# Fitting a helical minibinder to an actinomycete glyoxalase

The site on this glyoxalase from Actinomycetes poses a problem of mixed chemistry. Aromatic and aliphatic side chains lie among charged ones, across strands, loops and short helical stretches. A binder has to cover the greasy patches without burying a polar group that is left with no partner.

Target sequence: MSEPGFTVGRIVPDLVTERLSELADFYADIFGLDTNMDQGWVRSLGPCGGGGELIIMAAAEVEDPVPMMSIGVDDVDAAYARARAADATIVYEITDEPWGVRRFFLADPDGRVVNVVGHHPSSEAENVEAVAHR

Starting binder, 68 residues in three helices: METREERLERRLERFMEAFREYVREARKEGDFEREAFLMSAIFSSASPELLEKLREEIREFLEEERRQ

Co-folded model of the target and the binder:
């Protein structure tokens, strides 16, 4: 299998911390990142002009196992099939979610959990888009 | 002290606030795919019990919004 049959668009690390404000300020100040979202218990940081994302979450608000990163792909079913062919451990079975994505989790050989996700045109995705356009 | 049930309800509300913000930002920006991706990354931190409640709440929210 030399070509995967899908494209990776985003790789976004998830950082879990006991010191959210301090950690977020550290990364934002050193690297000049914008705050793209801030709910108090979770922040998303990214470079000006886009092209990347870093998610930082308060440890008190997350439960194990938390994926260490999310990998965005344009064909989640193809990614799933390739992961299965490689005998990857699937720790969250592939499914459609009501917020407009299709995803699964795998565990790498060291046991790190990875969220593999893509946009999926489904009736649920259409519902979110319809509400957003109102 | 916060009971297990109280903690679950508090966390459900926080995740729902994040989802409602996602809908508002998608209305403004139009970059629906990026917002859905970020929301999925955030929701990856929810336990199975919280996630089931979250799915139910999201579906109810979207159904109600479409009727209005």
């Amino acid at each position: 299998m030399s070509e995967p049959g899908f494209t990776v668009g985003r790789i976004v690390p998830d950082l879990v911390t006991e010191r959210l404000s301090e950690l977020a300020d550290f990364y934002a100040d050193i690297f000049g990142l914008d705050t793209n979202m801030d709910q108090g218990w979770v922040r998303s940081l990214g470079p000006c002009g886009g092209g990347g994302e870093l998610i930082i979450m308060a440890a008190a608000e997350v439960e194990d196992p938390v994926p260490m990163m999310s990998i965005g792909v344009d064909d989640v079913d193809a990614a799933y099939a390739r992961a299965r062919a490689a005998d990857a451990t699937i720790v969250y079975e592939i499914t459609d979610e009501p917020w407009g994505v299709r995803r699964f989790f795998l565990a790498d050989p060291d046991g790190r959990v990875v969220n593999v996700v893509g946009h999926h045109p489904s009736s649920e995705a259409e519902n979110v888009e319809a509400v957003a356009h109102r | 002290m916060e009971t297990r049930e109280e903690r679950l309800e508090r966390r459900l509300e926080r995740f729902m606030e994040a989802f409602r913000e996602y809908v508002r930002e998608a209305r403004k920006e139009g970059d629906f795919e990026r917002e859905a991706f970020l929301m999925s990354a955030i929701f990856s931190s929810a336990s199975p019990e919280l996630l089931e409640k979250l799915r139910e709440e999201i579906r109810e929210f979207l159904e109600e919004e479409r009727r209005q």

Nothing here was measured; every structure and effect comes from computational prediction. Each variant is compared with its parent, the best design so far, and its substitutions are dropped unless it becomes the new parent.

## Phe19→Val + Phe43→Trp

Within the binder, Phe19→Val + Phe43→Trp lowers the predicted affinity. Both phenylalanines, on helices 1 and 2, lie against the target's Trp99. Valine falls short of it, while the new tryptophan keeps the contact. Lost coverage or excess bulk could each be responsible.

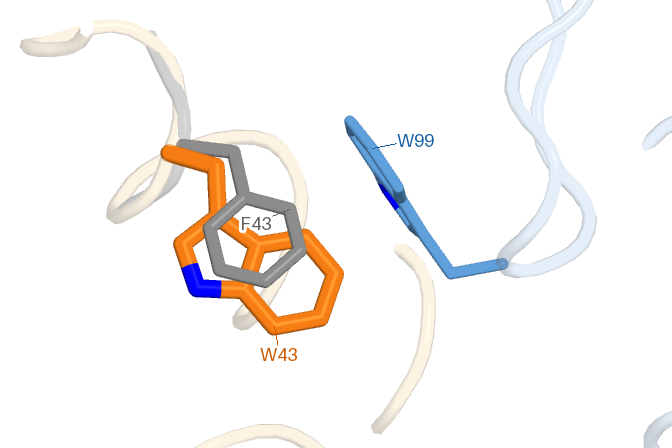
Phe43→Trp beside the target's Trp99, with the old side chain gray, the new one orange and target residues blue. Throughout, dashed lines are the polar contacts of just the one model drawn; some don't hold up in repeat predictions, and the text doesn't count them.

## Phe43→Met + Arg55→Pro

With Phe43→Met + Arg55→Pro, the modelled hold is much looser, and the binder cannot be placed reliably. The parent's Arg55, in helix 3, hydrogen-bonds to the target's Tyr92 and pairs with Glu97. Proline can do neither and tends to break helices. It is my main suspect, although methionine also removes a ring from beside the target's Trp99.

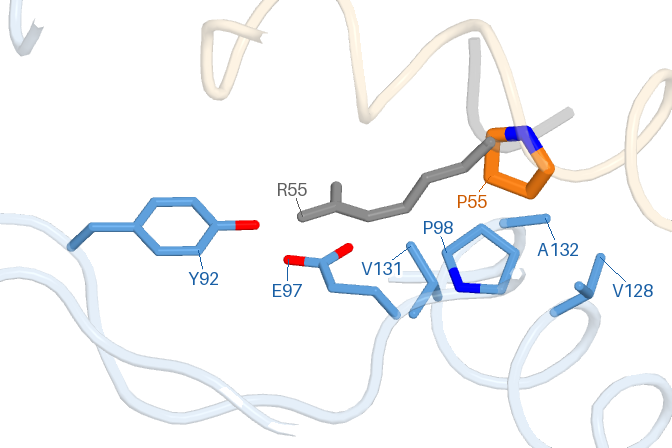
Arg55→Pro, with target residues including Tyr92, Glu97 and Pro98.

## Ala18→Val + Ser40→Asp + Arg55→Lys

The prediction places Ala18→Val + Ser40→Asp + Arg55→Lys far above the parent, and this variant becomes the new parent. Ser40, in helix 2, already sat by the target's Trp99, Val101 and Arg103. Aspartate adds a salt bridge to Arg103 and hydrogen bonds to Trp99 and Asn115, so its carboxylate is well supplied with partners.

Val18 extends helix 1's contact from the target's Gln39 to Trp41. Lys55 keeps the links to Tyr92 and Glu97 without arginine's close approach to the like-charged Arg103. All three look helpful, but their shares cannot be separated.

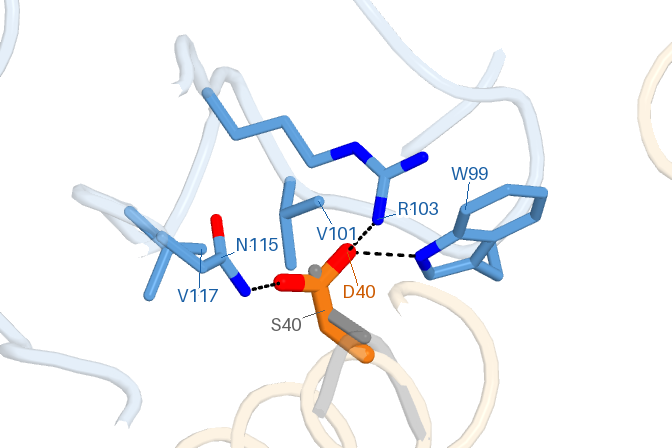
Ser40→Asp among the target's Trp99, Val101, Arg103, Asn115 and Val117.

## Ser45→Val + Leu51→Trp + Arg66→Leu

Ser45→Val + Leu51→Trp + Arg66→Leu is predicted to be strongly unfavorable. Val45, in the loop after helix 2, meets the same target residues as serine: Met57, Val62 and Val66. Trp51 keeps the target's Tyr92 but trades Trp99 for Phe105, and Leu66 gains contacts around Val131. Added hydrophobicity does not pay here, perhaps because the loop or helix 3 lacks room.

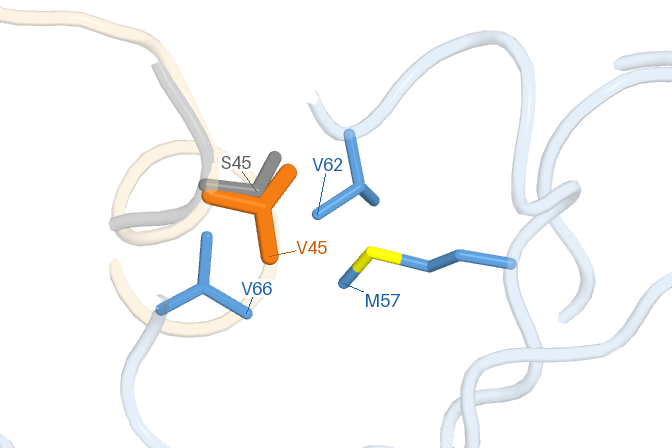
Ser45→Val against the target's Met57, Val62 and Val66.

## Asp31→Glu + Arg59→Glu

Making Asp31→Glu + Arg59→Glu reduces the computed affinity. Loop position 31 has no lasting contact with the target either way. In helix 3, Glu59 still touches the target's Pro98 but loses arginine's salt bridge to Glu124, making the charge reversal the likelier cause.

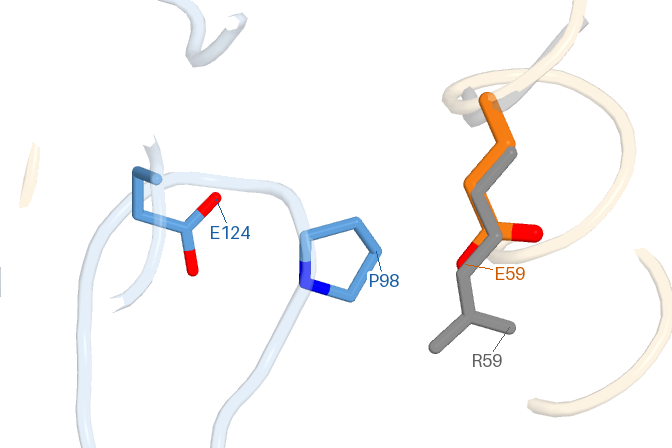
Arg59→Glu near the target's Pro98 and Glu124.

## Glu17→Asp + Arg34→Lys + Asp40→Asn

After Glu17→Asp + Arg34→Lys + Asp40→Asn, the expected hold is about as tight as before. Position 17 only grazes the target's Gln39. Lys34 gives up a salt bridge to the target's Glu53 but also eases a like-charge approach to its Arg10. Asn40 hydrogen-bonds to the target's Trp99, Arg103 and Asn115, suggesting that this network can work without a formal charge.

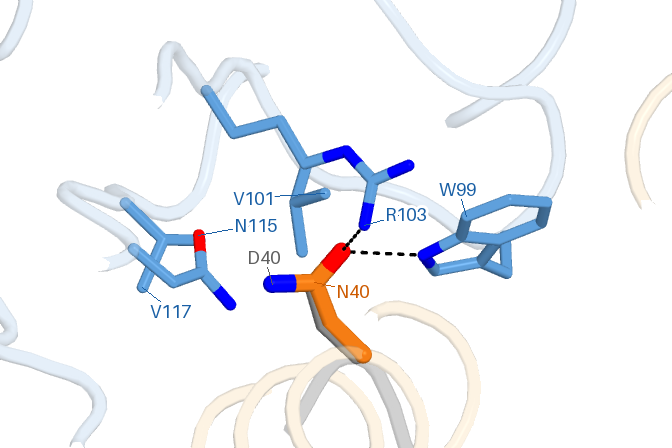
Asp40→Asn, with the target's Trp99, Arg103 and Asn115 among its neighbors.

## Arg27→Gln + Glu33→Leu + Ile58→Trp

Arg27→Gln + Glu33→Leu + Ile58→Trp falls far below the parent in the prediction, with no trustworthy binding geometry. In the parent, Arg27 bonds to the backbone of the target's Val131, Glu33 touches His119, and Ile58 rests on Pro98 and Trp99. Tryptophan may overfill that last spot, but there are no dependable new contacts to judge by.

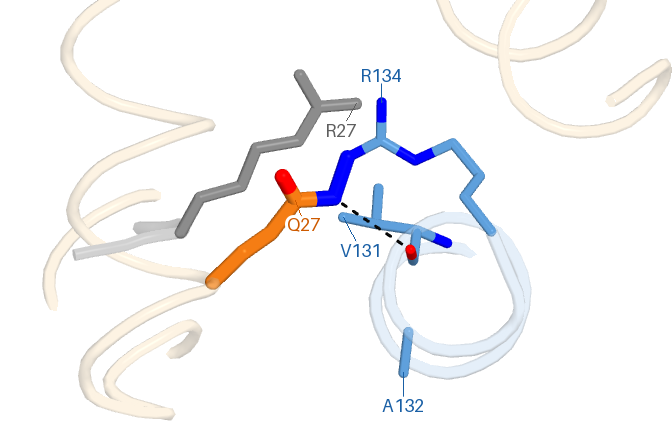
Arg27→Gln near the target's Val131, Ala132 and Arg134.

## Phe15→Arg + Phe32→Tyr

Phe15→Arg + Phe32→Tyr is favorable in the model, and both pass into the new parent. Arg15 preserves phenylalanine's contact with the target's Trp41 and adds a hydrogen bond to the Glu61 backbone. At the start of helix 2, Phe32 touched the target's Ala132; tyrosine also reaches Glu129 and hydrogen-bonds to His133. Each keeps its packing while adding a polar link, a plausible reason for the joint gain.

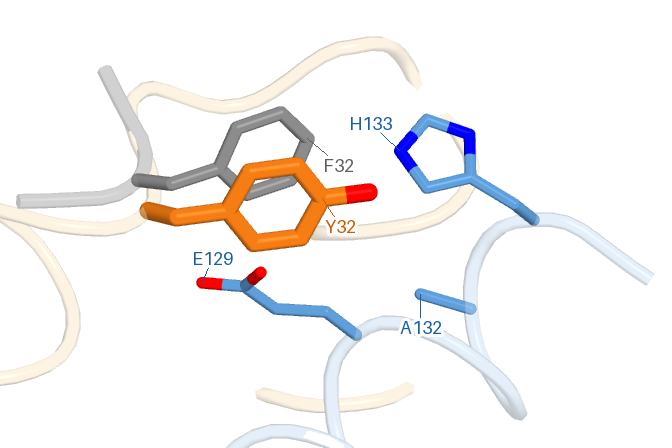
Phe32→Tyr beside the target's Glu129, Ala132 and His133.

## Arg11→Val + Leu62→Met

Introducing Arg11→Val + Leu62→Met weakens predicted binding. In helix 1, Arg11 bonded to the backbone of the target's Ala60, lay along Glu61 and paired with Glu63. Valine retains only Glu61 and suits helices less well. Met62 adds the target's Val131 to its Val128 contact, so I suspect the valine.

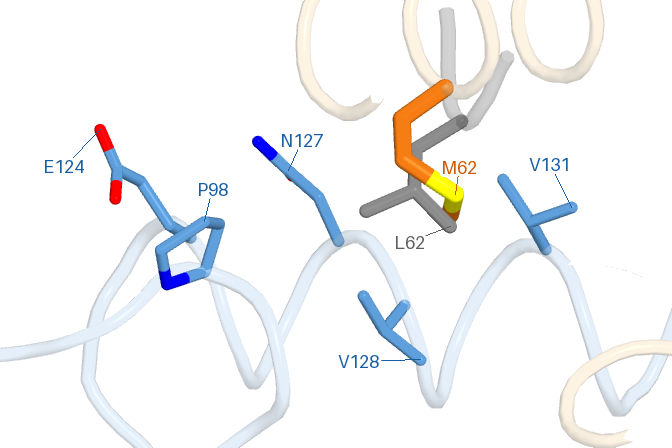
Leu62→Met, with target residues including Val128 and Val131.

## Glu33→Ala + Ala41→Asn + Ser44→His

With Glu33→Ala + Ala41→Asn + Ser44→His, the computed grip loosens greatly. Ala33 still touches the target's His119, and Asn41 bonds to Ser70, which alanine only brushed. The binder's Ser44, late in helix 2, hydrogen-bonded to the target's Arg103 and Asn115; histidine bonds to Asp14 and Ser70 instead. Despite these new bonds, two larger side chains probably crowd the helix against the target's strands.

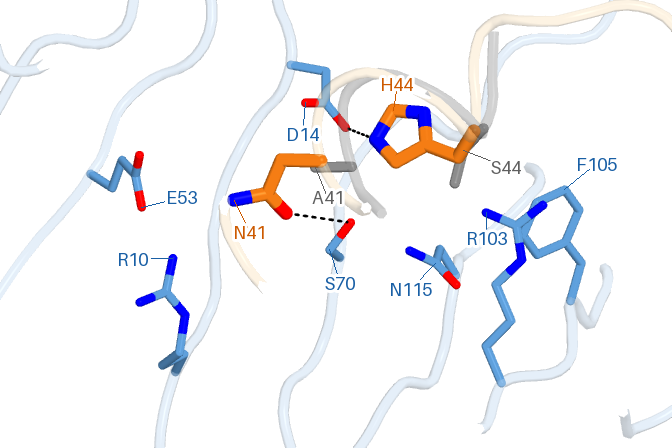
Ser44→His + Ala41→Asn, with target residues including Asp14, Ser70, Arg103 and Asn115.

## Arg11→Leu + Glu25→Arg

The model ranks Arg11→Leu + Glu25→Arg above the parent, and the pair is carried forward. Leu11 gives up arginine's polar bonds but, unlike valine, spans both Glu61 and Glu63 of the target. The binder's Arg4 now pairs with Glu63, and its Arg7 bonds to the Ala60 and Val62 backbone. Arg25 reaches the backbone of the target's Asn36, where glutamate made no stable contact. Either substitution could account for the gain.

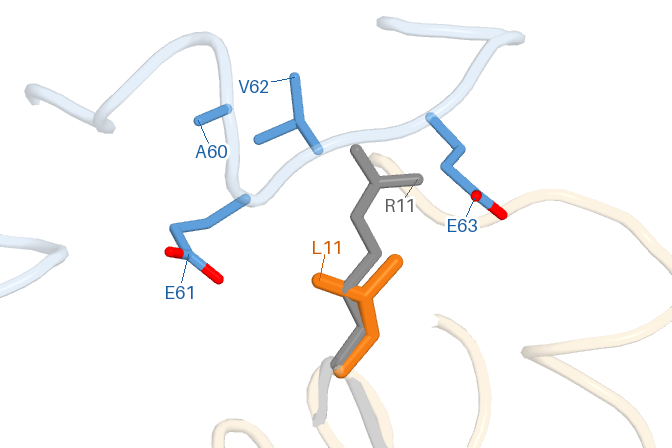
Arg11→Leu along the target's Ala60, Glu61, Val62 and Glu63.

## Arg10→Gln + Phe37→Asp + Leu50→Arg

Arg10→Gln + Phe37→Asp + Leu50→Arg is computed to be unfavorable. The binder's Gln10 loses a salt bridge to the target's Glu61, while Arg50 gains one to Glu63. Phe37, in helix 2, covered the target's Arg10, Val117, Gly118 and His119. Aspartate pairs with that arginine and bonds to His119, but leaves Val117 and approaches Glu53, a repulsion that may offset its gains.

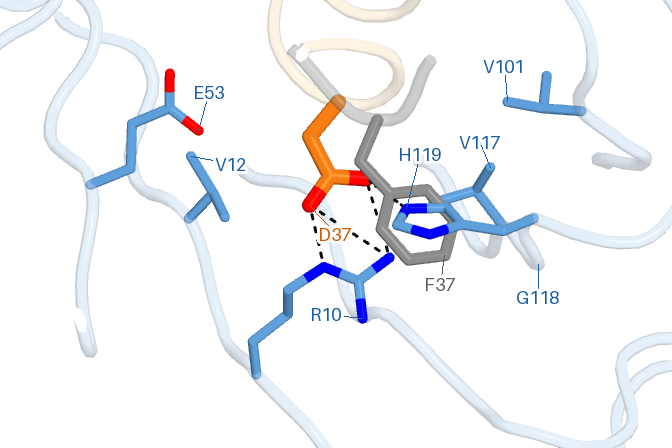
Phe37→Asp, with target residues including Arg10, Glu53, Val117 and His119.

## Arg14→Lys + Ile58→Val

Arg14→Lys + Ile58→Val leaves the predicted affinity essentially unchanged. Lys14 stays against the target's Trp41 and touches Glu61, though the salt bridge goes. Val58 keeps isoleucine's contacts with Pro98 and Trp99. Preserved packing seems sufficient here, and the parent stands.

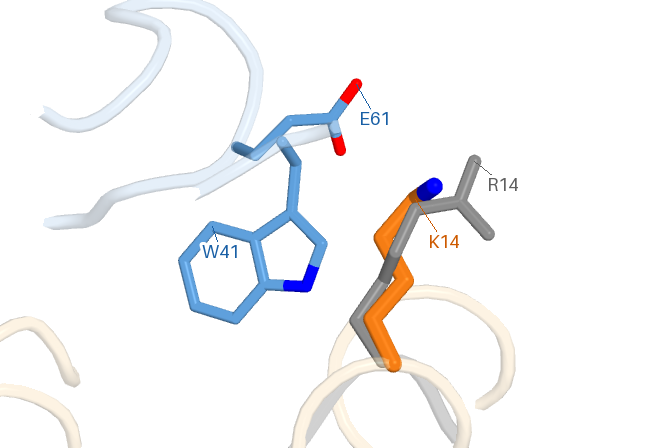
Arg14→Lys beside the target's Trp41 and Glu61.

## Arg27→Lys + Tyr32→Leu

For Arg27→Lys + Tyr32→Leu, the modelled hold is neither clearly tighter nor looser. Lys27 touches the target's Ala132 as arginine did. Leu32 keeps Glu129 but loses Ala132 and the hydrogen bond to His133. That bond therefore looks dispensable, which cautions against crediting tyrosine for the earlier gain.

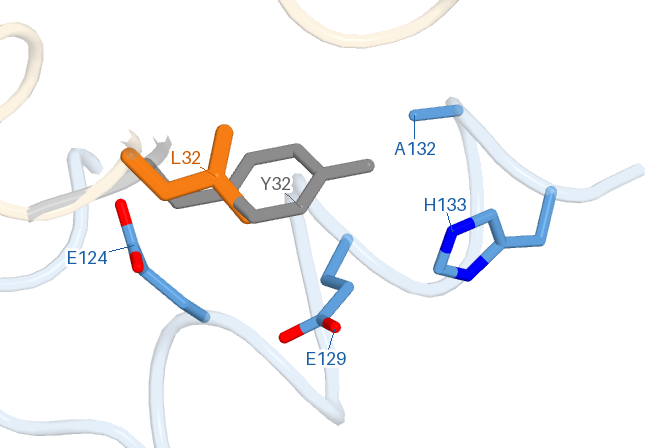
Tyr32→Leu, with target residues including Glu129, Ala132 and His133.

## Arg27→Glu + Ser44→Lys

The computation puts Arg27→Glu + Ser44→Lys far beneath the parent. Glu27 keeps the contact with the target's Ala132, although its charge is reversed. Lys44 finds a salt bridge to the target's Asp14 but forfeits serine's hydrogen bonds to Arg103 and Asn115. As with histidine, a larger residue here accompanies a large loss, suggesting a pocket sized for serine, though neither was tested alone.

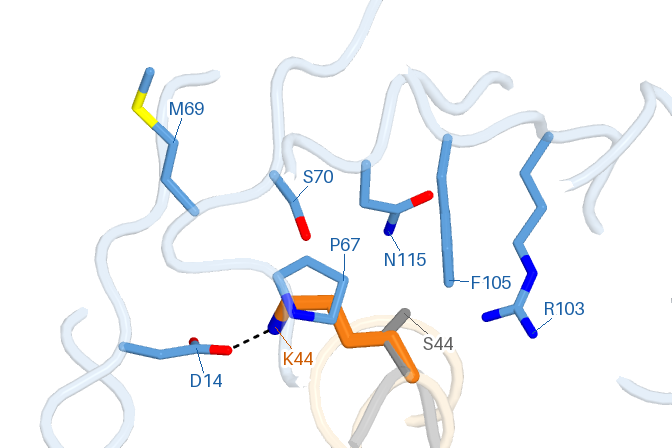
Ser44→Lys, with target residues including Asp14, Arg103, Phe105 and Asn115.

## Leu11→Phe + Phe43→Trp

Leu11→Phe + Phe43→Trp is markedly unfavorable in the prediction. Phe11 spreads across the target from Ala60 to Glu63, but the binder's Arg4 loses its salt bridge there and Arg7 its backbone bonds. The ring may displace these neighbors. Trp43 again meets only the target's Trp99 and may add to the cost.

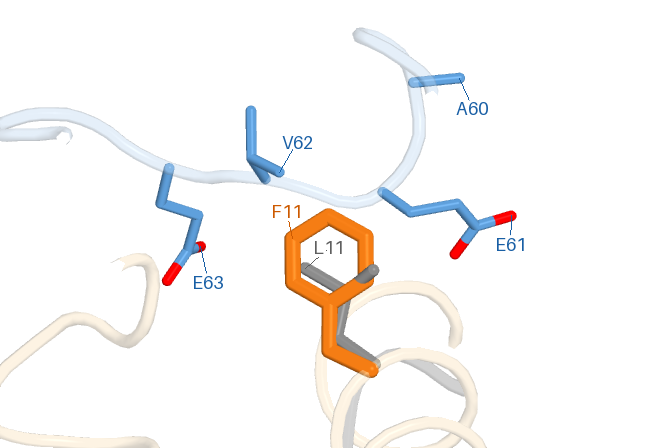
Leu11→Phe along the target's Ala60, Glu61, Val62 and Glu63.

## Phe37→His + Leu62→Tyr

Phe37→His + Leu62→Tyr makes little difference to the expected affinity, so neither is kept. His37 hydrogen-bonds to the target's Arg10 but withdraws from Val117, Gly118 and His119. Tyr62, in helix 3, keeps the target's Val128, leaves Glu126 and Val131, and reaches Asn127 and the Pro98 backbone. New hydrogen bonds may roughly repay the lost packing.

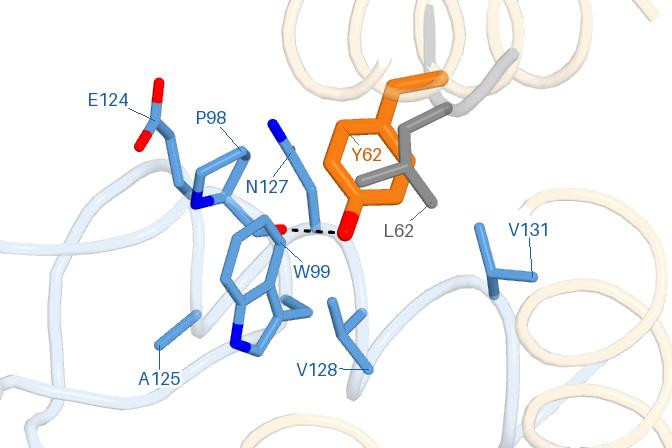
Leu62→Tyr, with target residues including Pro98, Asn127, Val128 and Val131.

## Phe37→Met + Phe43→Trp

With Phe37→Met + Phe43→Trp, the predicted hold is looser. Met37 touches the same target residues as phenylalanine, and Trp43 stays on the target's Trp99, so their contacts do not explain the drop. The nearby Asp40 does lose some packing against the target's Arg103 and Val117. Every variant containing Trp43 fares worse, but always alongside another substitution.

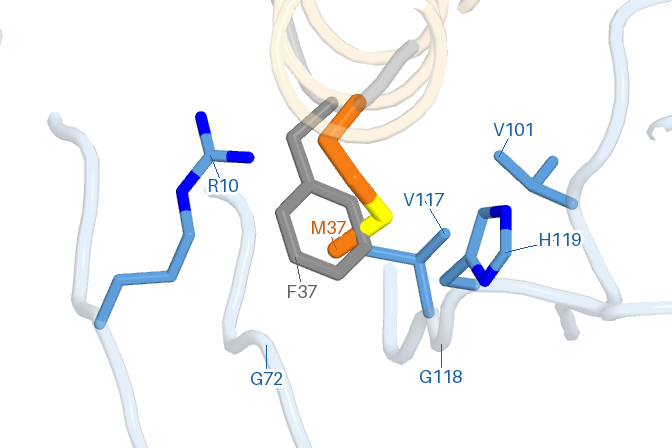
Phe37→Met, with target residues including Arg10, Val117, Gly118 and His119.

## What this target wants from a binder

The best design carries Arg11→Leu + Phe15→Arg + Ala18→Val + Glu25→Arg + Phe32→Tyr + Ser40→Asp + Arg55→Lys. It is predicted to bind far better than the starting binder, with a confidently modelled interface.

Final sequence: METREERLERLLERRMEVFREYVRRARKEGDYEREAFLMDAIFSSASPELLEKLKEEIREFLEEERRQ

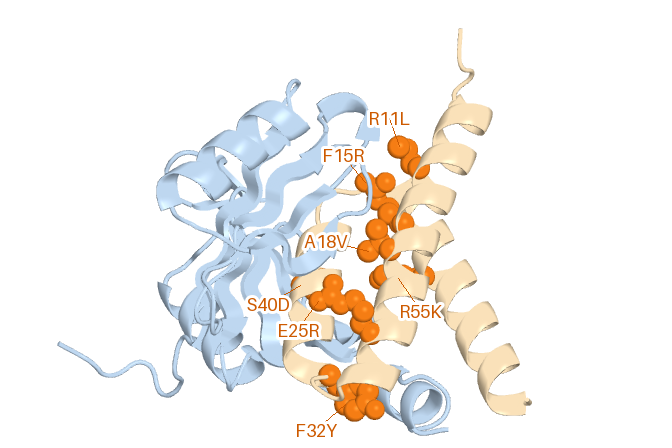
The final complex, with the target pale blue, the binder pale orange and side chains that differ from the start as orange spheres.

On helix 2, the predictions favor aspartate or asparagine at binder position 40 and a small serine at 44, both bonding to the target's Arg103 and Asn115. A ring at 37, phenylalanine or histidine, faces the target's Arg10. Around the target's Trp99, they favor keeping the binder's Phe19, Phe43 and Leu51, with isoleucine or valine at 58. Lys55 ties helix 3 to the target's Tyr92 and Glu97.

On helix 1, they favor arginines facing the target's acidic stretch from Ala60 to Glu63, with leucine among them at 11. The binder's Arg15 and Val18 cover the target's Trp41, and Arg25 reaches the Asn36 backbone. Binder positions 14, 27 and 32 appear to tolerate some variation.

With the caution that substitutions always came in groups, the predictions argue against bulk at 41, 43, 44, 51 and 58, proline in helix 3, and acids at 27, 37 or 59. A new salt bridge or a broader contact is no assurance of a gain, especially when it displaces existing hydrogen bonds.